Editing a minibinder against enoyl-[acyl-carrier-protein] reductase

The target was enoyl-[acyl-carrier-protein] reductase, an enzyme of fatty acid synthesis, from the Terrabacteria group of bacteria. The sequence used may represent only one domain.

Target sequence: MKNYTTVGVSKAAVEALTRYLAVELAEKGIVVNAVSGGAVDTDALTHFPNRDELLADAANRTPAGRIVEAEDLANTVLFLLSKEAQMIRGQTIIVDGGISLLT

Starting binder, 71 residues: SEAPIPPDYKIVELKGPDGSYRYLLVFLPSGFLENSERMKEVRKKIIEIVEEAAKKDKPIIIVIIEFEELQ

Predicted complex (target, then binder):
């Protein structure tokens, strides 16, 4: 059955791979982290007759007050690639405006 | 359709802004790693790239990027 439970399992696998690689490769001076939280696929929403209501509802449910965009994920990736982030190791950072913290 | 290949992973190698290190961006479709053979494949490929790059004595920063469709 494919649903939110399947998505949760996917994040666990990424988290595990990220941690194992980070530890395994640390002695080589290699930094490993992950970013997850997916950008909204506006093409899929365009086919819905109530698109504006769906987007407004998603933004309303997001603690940050808007739907995450691909640029938000890209900005976190760029930070993780920077020298300022080199002590962040083996972490999977969820970039979704806080929506995944709600049940 | 599933006759062709399902969504695959992609690894992009880039140079940092000053060229002193390399970025390894690993793009994964949502759910890709739930298949244990795909997990082994991705890990093996990352290790291969890292070992080849180590011969060139350049530091590497790896970021794994997982995308998923919004429900």
């Amino acid at each position: 059955m494919k649903n939110y439970t399947t998505v949760g399992v996917s994040k666990a696998a990424v988290e595990a791979l990220t941690r194992y690689l980070a530890v395994e490769l640390a002695e080589k001076g290699i930094v490993v982290n992950a970013v997850s939280g997916g950008a909204v696929d506006t093409d899929a929403l365009t086919h819905f007759p109530n698109r504006d209501e769906l987007l407004a509802d998603a933004a309303n449910r997001t603690p940050a007050g808007r739907i995450v965009e691909a640029e938000d994920l890209a900005n976190t990736v760029l930070f993780l690639l920077s020298k300022e982030a080199q002590m962040i190791r083996g972490q999977t950072i969820i970039v979704d405006g806080g929506i995944s913290l709600l049940t | 359709s599933e006759a062709p290949i399902p969504p695959d992973y992609k690894i992009v190698e880039l140079k940092g802004p000053d060229g002193s290190y390399r970025y390894l961006l690993v793009f994964l479709p949502s759910g890709f790693l739930e298949n244990s053979e795909r997990m082994k494949e991705v890990r093996k490929k990352i290790i291969e790239i890292v070992e080849e790059a180590a011969k060139k004595d350049k530091p590497i920063i790896i970021v794994i990027i997982e995308f998923e469709e919004l429900q």

The site combined a target strand, V31 to S36, with helical surfaces that included L17, L21, V77 and L81. The binder's third strand paired with the target strand, while its first helix and second strand met the helices. All structures and binding outcomes described here were computed rather than measured. Each step edited the running best, initially the starting binder, and residues belong to the binder unless assigned to the target.

Step 1. L25V shortened a second-strand leucine that rested against target L81. Benchmarked against the running best, the variant ranked far lower for predicted binding. It could not be placed reliably on the target. Valine is also hydrophobic, but may have lacked the reach or shape to fill this space.

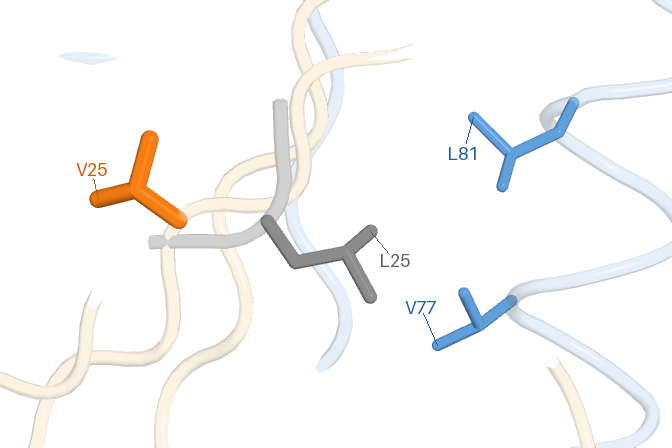
L25V near target V77 and L81, with the old side chain gray, the new one orange and target residues blue, as in all close-ups. The close-ups each come from a single predicted structure, whose polar contacts are dashed; some don't hold up in repeat predictions, and the text doesn't count them.

Step 2. G16S, M39K and K40E were made together. Only M39, in the first helix, had a regular contact, lying against target A13 and L17. The modelled interaction lost much of its strength against the running best. The binder shifted to another pose, with K39 against target L78. Placing a charge on a hydrophobic patch was a plausible cause, although that edit was not isolated.

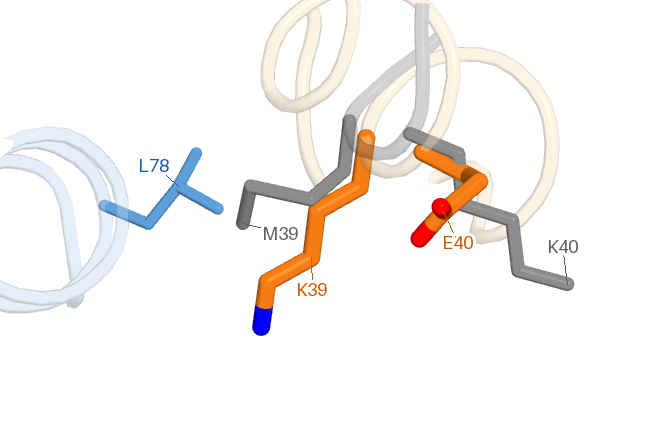
M39K and K40E with target L78, the old binder laid onto the new pose.

Step 3. L33W, E34F and I64Y introduced aromatic rings. Loop residues L33 and E34 had covered target A13, V14 and L17, and V9 and S10, respectively; I64, on the pairing strand, met target L17 and A34. The prediction for this trio was a probable large impairment. No dependable pose emerged. The rings may have crowded a close-fitting surface, but their separate effects were unknown.

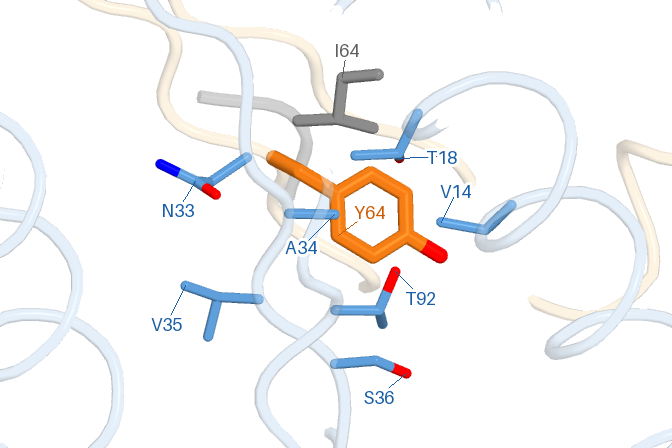
I64Y near target V14, T18 and N33 to S36, the variant laid onto the earlier design's pose.

Step 4. V50F enlarged a helix residue that sat against target L25 and I30. The variant's predicted affinity sank far below the running best. Its placement became uncertain, suggesting that this hydrophobic spot had room for valine but not for a phenyl ring.

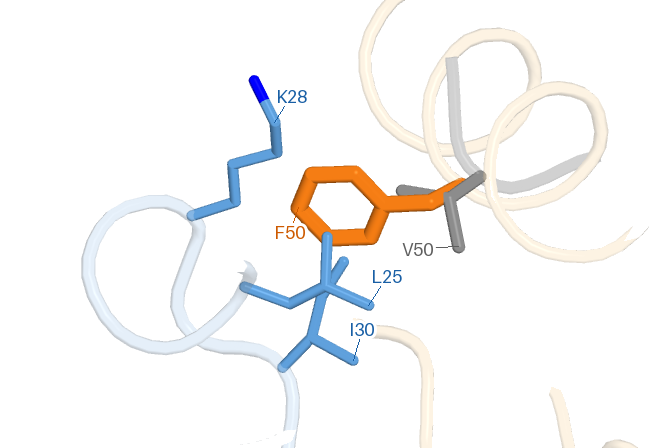
V50F near target L25, K28 and I30, the variant laid onto the earlier design's pose.

Step 5. L25Q, F67L and E69S changed the leucine beside target L81 and two residues without lasting contacts, in the third strand and the following loop. Against the running best, this variant ranked far lower for computed binding. It found no settled pose. A polar amide would poorly replace leucine against L81, consistent with the sensitivity seen in step 1, though the other edits may have contributed.

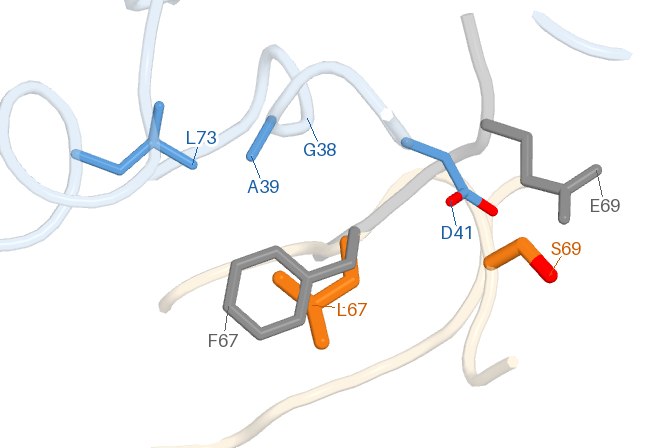
F67L and E69S near target G38, A39, D41 and L73, the variant laid onto the earlier design's pose.

Step 6. Y23L, F67W and L70M altered a second-strand tyrosine touching target L81 and two residues that made no regular contact. The modelled interaction was much weaker than that of the running best. L23 still met target L81, W67 reached target V40 and L73, and M70 reached target A39 and L45. However, L25 and V63 both lost target L81, and V63 also lost target L80. The new peripheral contacts apparently failed to compensate for loosening that patch.

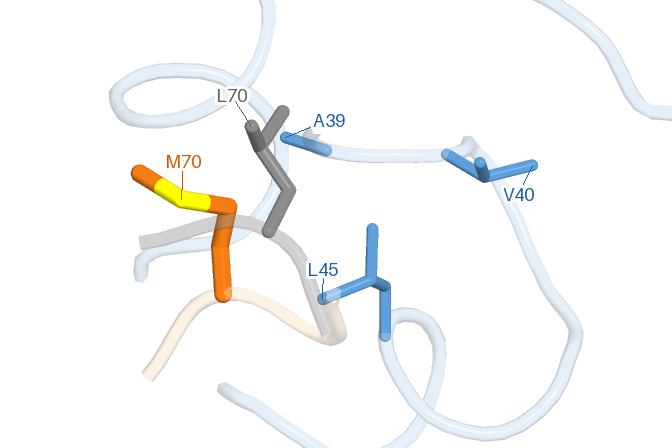
L70M with target A39, V40 and L45.

Step 7. G31Y, E66T and E69R were combined. The backbone of loop residue G31 had hydrogen-bonded to target S10; E66, on the pairing strand, bonded to target S10 and S36 and lay against target V14. E69 had no consistent partner. The computed verdict was a probable severe impairment. No reliable pose remained. Threonine's shorter reach or the loss of glycine's flexibility could have mattered, but neither was tested alone.

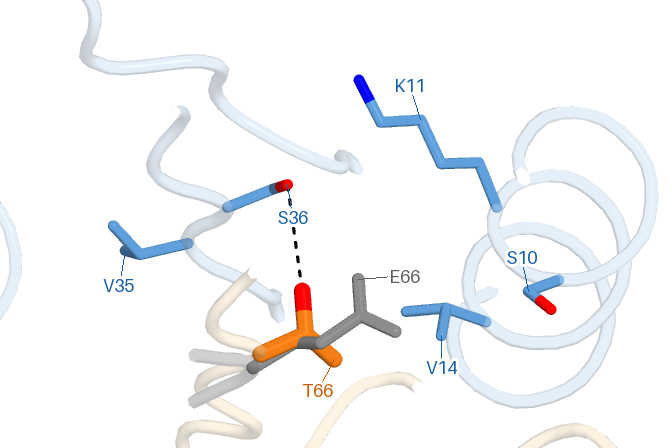
E66T with target S10, K11, V14, V35 and S36.

Step 8. E69R alone reversed the charge of that loop residue, which had no persistent hold on the target. Predicted affinity fell far below the running best. The binder again lacked a trustworthy pose, which the contacts did not explain. This edit could by itself have accounted for step 7, leaving G31Y and E66T unjudged.

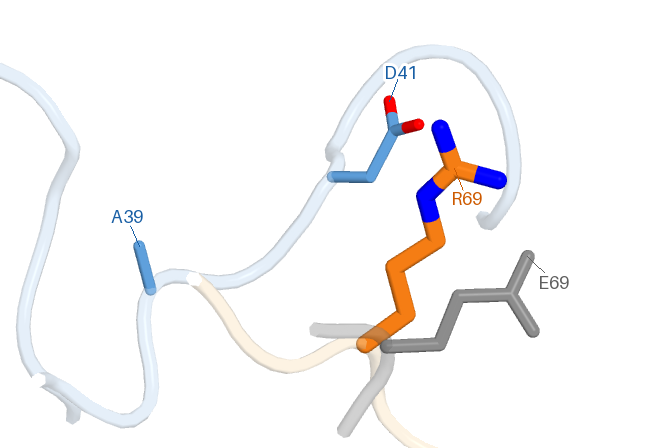
E69R near target A39 and D41.

Step 9. I61R replaced a pairing-strand isoleucine that touched target V31 and L81. Benchmarked against the running best, the variant ranked higher for predicted binding. Arginine kept those contacts, reached target K83 and hydrogen-bonded to the backbone of target L81 and S82, although E34 lost target V9 and V63 lost target L80. Its long stem probably preserved the packing while its tip satisfied carbonyl groups at the end of the target helix. I61R was carried forward into the new running best.

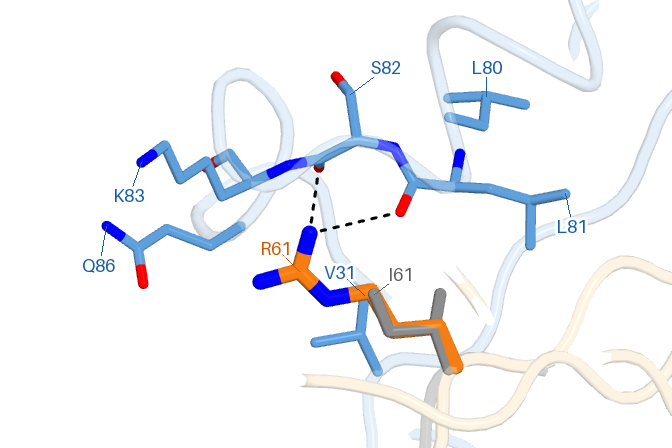
I61R with target V31, L80, L81, S82, K83 and Q86.

Step 10. I47K placed a charge on a helix position that had leaned on target L25. The modelled interaction kept roughly the strength of the running best. K47 formed a salt bridge with target E24, while R43 lost its own bridge to that residue. One ion pair seemed merely to replace another, and the edit was not kept.

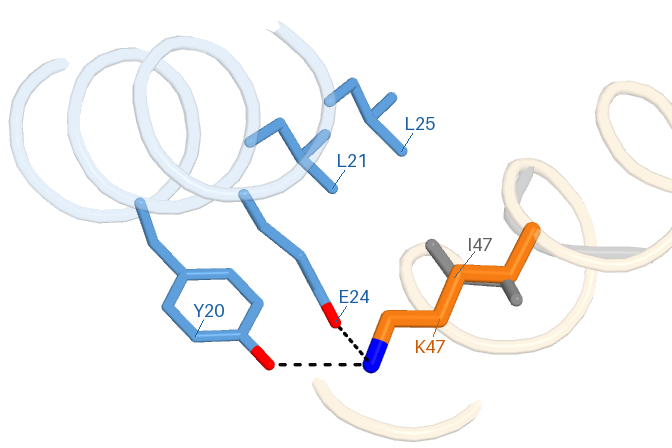
I47K with target Y20, L21, E24 and L25.

Step 11. Y21D, Y23W and I64Y changed a loop residue grazing target K83, the tyrosine against target L81, and the strand isoleucine against target L17 and A34. A large impairment was the predicted result. No convincing pose was found. I64Y was shared with step 3, which cast suspicion on a bulky ring there without proving it responsible.

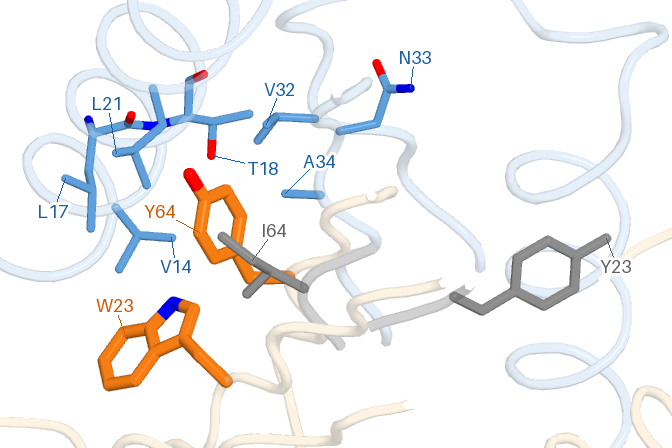
I64Y and Y23W, with target V14, L17, T18, L21 and V32 to A34.

Step 12. G16S and R22I, at loop and second-strand positions without regular contacts, accompanied I47K, at the helix position beside target L25. The variant's predicted affinity rose above the running best. K47 lay against target E24 and formed a salt bridge with it, R43 gained packing and a hydrogen bond with target Y20, and I64 reached target T18, while V50 lost target L25. Since I47K alone had been neutral, the other edits probably helped indirectly, perhaps by adjusting the fold; isoleucine generally suits strands. All three were carried forward.

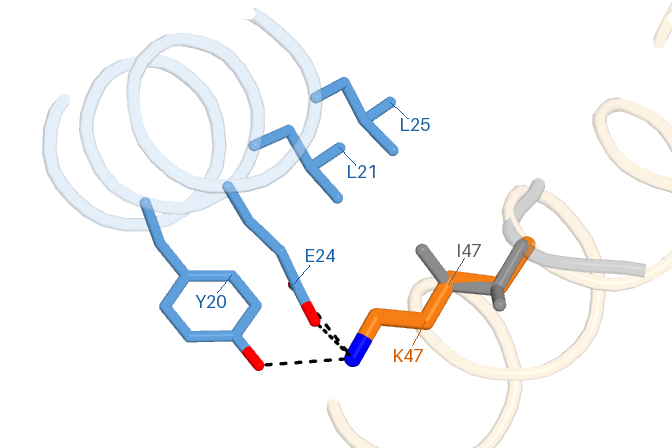
I47K with target Y20, L21, E24 and L25.

Step 13. R43A, I46T and I49H all lay in the first helix. R43 had engaged target L17 and Y20, I46 touched target L21, and I49 had no stable partner. The variant ranked about equally with the running best for predicted binding. A43 still touched target Y20 and T46 still met target L21, while V42 reached target L17 and E66 formed a salt bridge with target K11. These gains may have offset the smaller side chains. The running best stood.

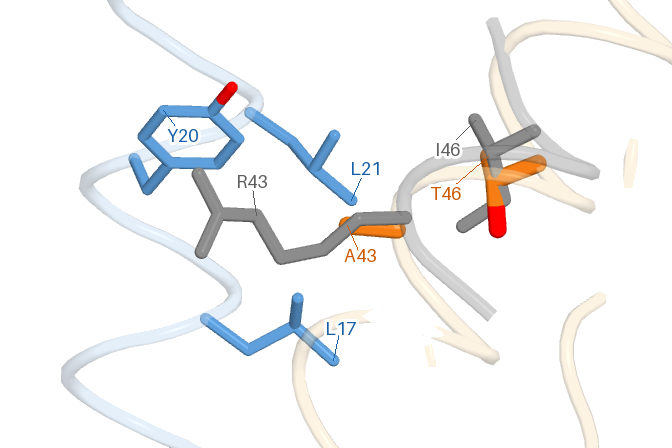
R43A and I46T with target L17, Y20 and L21.

Step 14. R43Q alone removed the charge from the arginine that contacted target L17 and hydrogen-bonded to target Y20. The computed interaction held about the same strength. Glutamine touched both residues without the hydrogen bond, and E66 again paired with target K11. Arginine therefore seemed dispensable here, but the edit was not adopted.

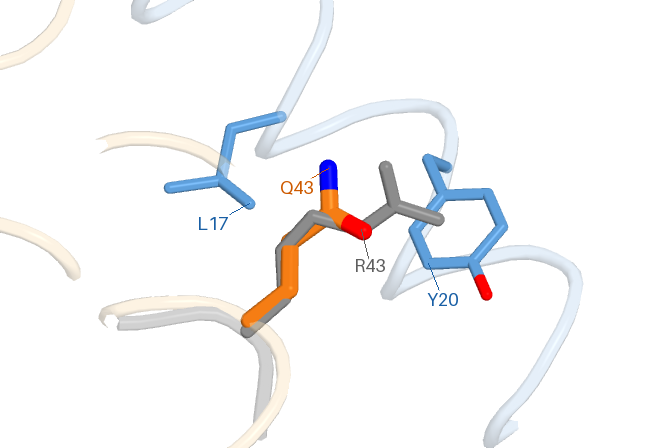
R43Q with target L17 and Y20.

Step 15. E69Q neutralized the loop glutamate, which still had no regular target contact. The prediction was a probable wash. Glutamine likewise found no partner and was not retained. Step 8 may thus have reflected arginine's positive charge or size more than the loss of an acid, although the surrounding design had since changed.

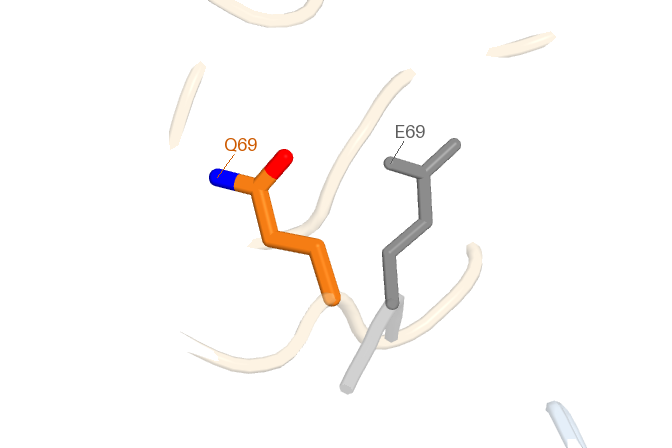
E69Q, with no target residue close enough to be drawn.

Step 16. K47R, E66V and E68L changed the lysine paired with target E24, the strand glutamate that touched target V14 and hydrogen-bonded to target S36, and a loop residue brushing target V7 and G38 to V40. Predicted affinity dropped far below the running best. The pose changed: R47 paired with target E71, while V66 and L68 only skimmed the region around target I30 and V31. Losing the polar side chain at 66 may have unsettled the strand pairing, but no edit was isolated.

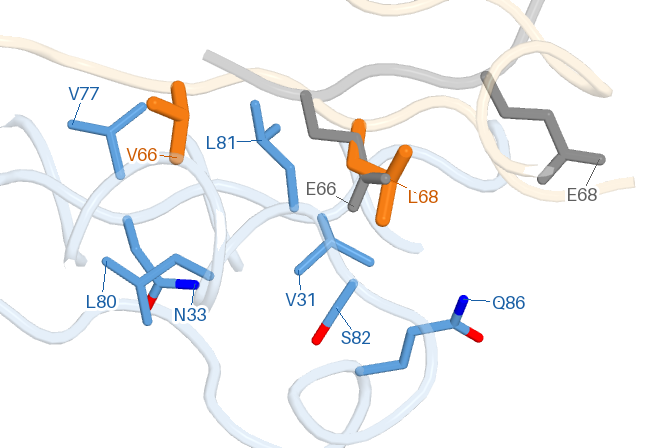
E66V and E68L near target V31, N33, V77 and L81, the old binder laid onto the new pose.

Step 17. Q71N shortened the terminal residue, which only grazed target A44. The variant ranked level with the running best for modelled binding. N71 made no lasting contact, L70 lost target L45, and R43 lost its hydrogen bond to target Y20. These edge contacts apparently contributed little, and the edit was set aside.

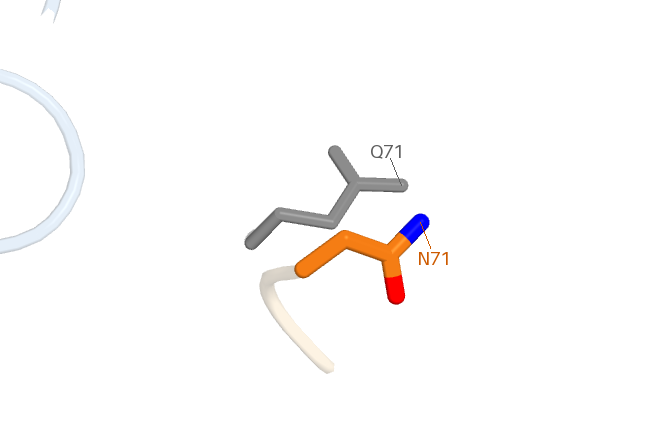
Q71N, with no target residue near enough to be drawn.

Step 18. S30L, R43A and V63I changed a loop serine hydrogen-bonded to target S10, the arginine against target L17 and Y20, and a strand valine against target V77 and L81. The predicted interaction stayed about as strong as that of the running best. L30 rested on target S10, I63 additionally reached target N33 and L80, and M39 gained target A16. Meanwhile A43 retained only faint contacts and L25 lost target L81. Gains and losses probably balanced, and the running best was unchanged.

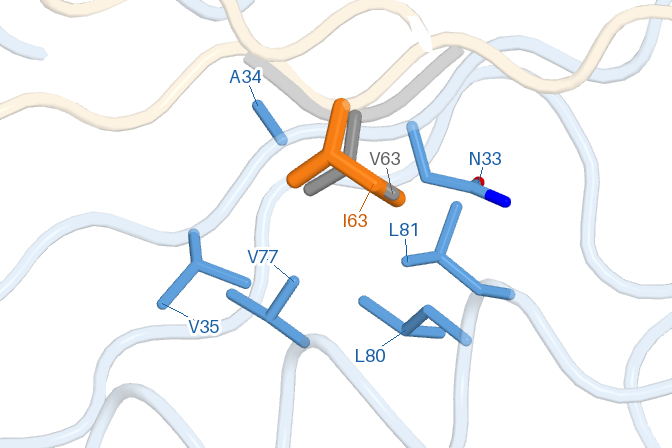
V63I with target N33, A34, V35, V77, L80 and L81.

The overall best was the design from step 12, carrying G16S, R22I, I47K and I61R. It was predicted to bind far better than the starting binder, with a confidently modelled interface.

Final binder: SEAPIPPDYKIVELKSPDGSYIYLLVFLPSGFLENSERMKEVRKKIKEIVEEAAKKDKPIRIVIIEFEELQ

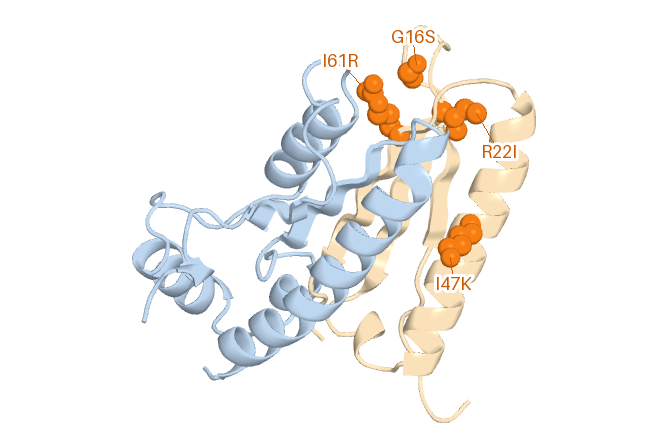
The whole final complex, with the target pale blue, the binder pale orange and side chains that differ from the start as orange spheres.

For this target, the predictions favored a binder strand paired with target V31 to G37 through the backbones of I62, I64 and E66, flanked by closely fitted hydrophobic side chains. Y23, L25, V63 and I65 covered the patch at target V77 and L81, while L33, M39, I46 and V50 followed the surface from target A13 to I30. At the margins, they favored arginine at 61 to reach the target backbone, and accommodated lysine at 47 beside target E24, which helped only in company with S16 and I22. Position 43 accepted smaller side chains, 69 accepted glutamine and 71 asparagine.

The clearest changes to avoid were valine at 25, phenylalanine at 50 and arginine at 69. Combined edits also argued, less firmly, against tyrosine at 64, a charge at 39, glutamine at 25 and replacing the glutamate at 66.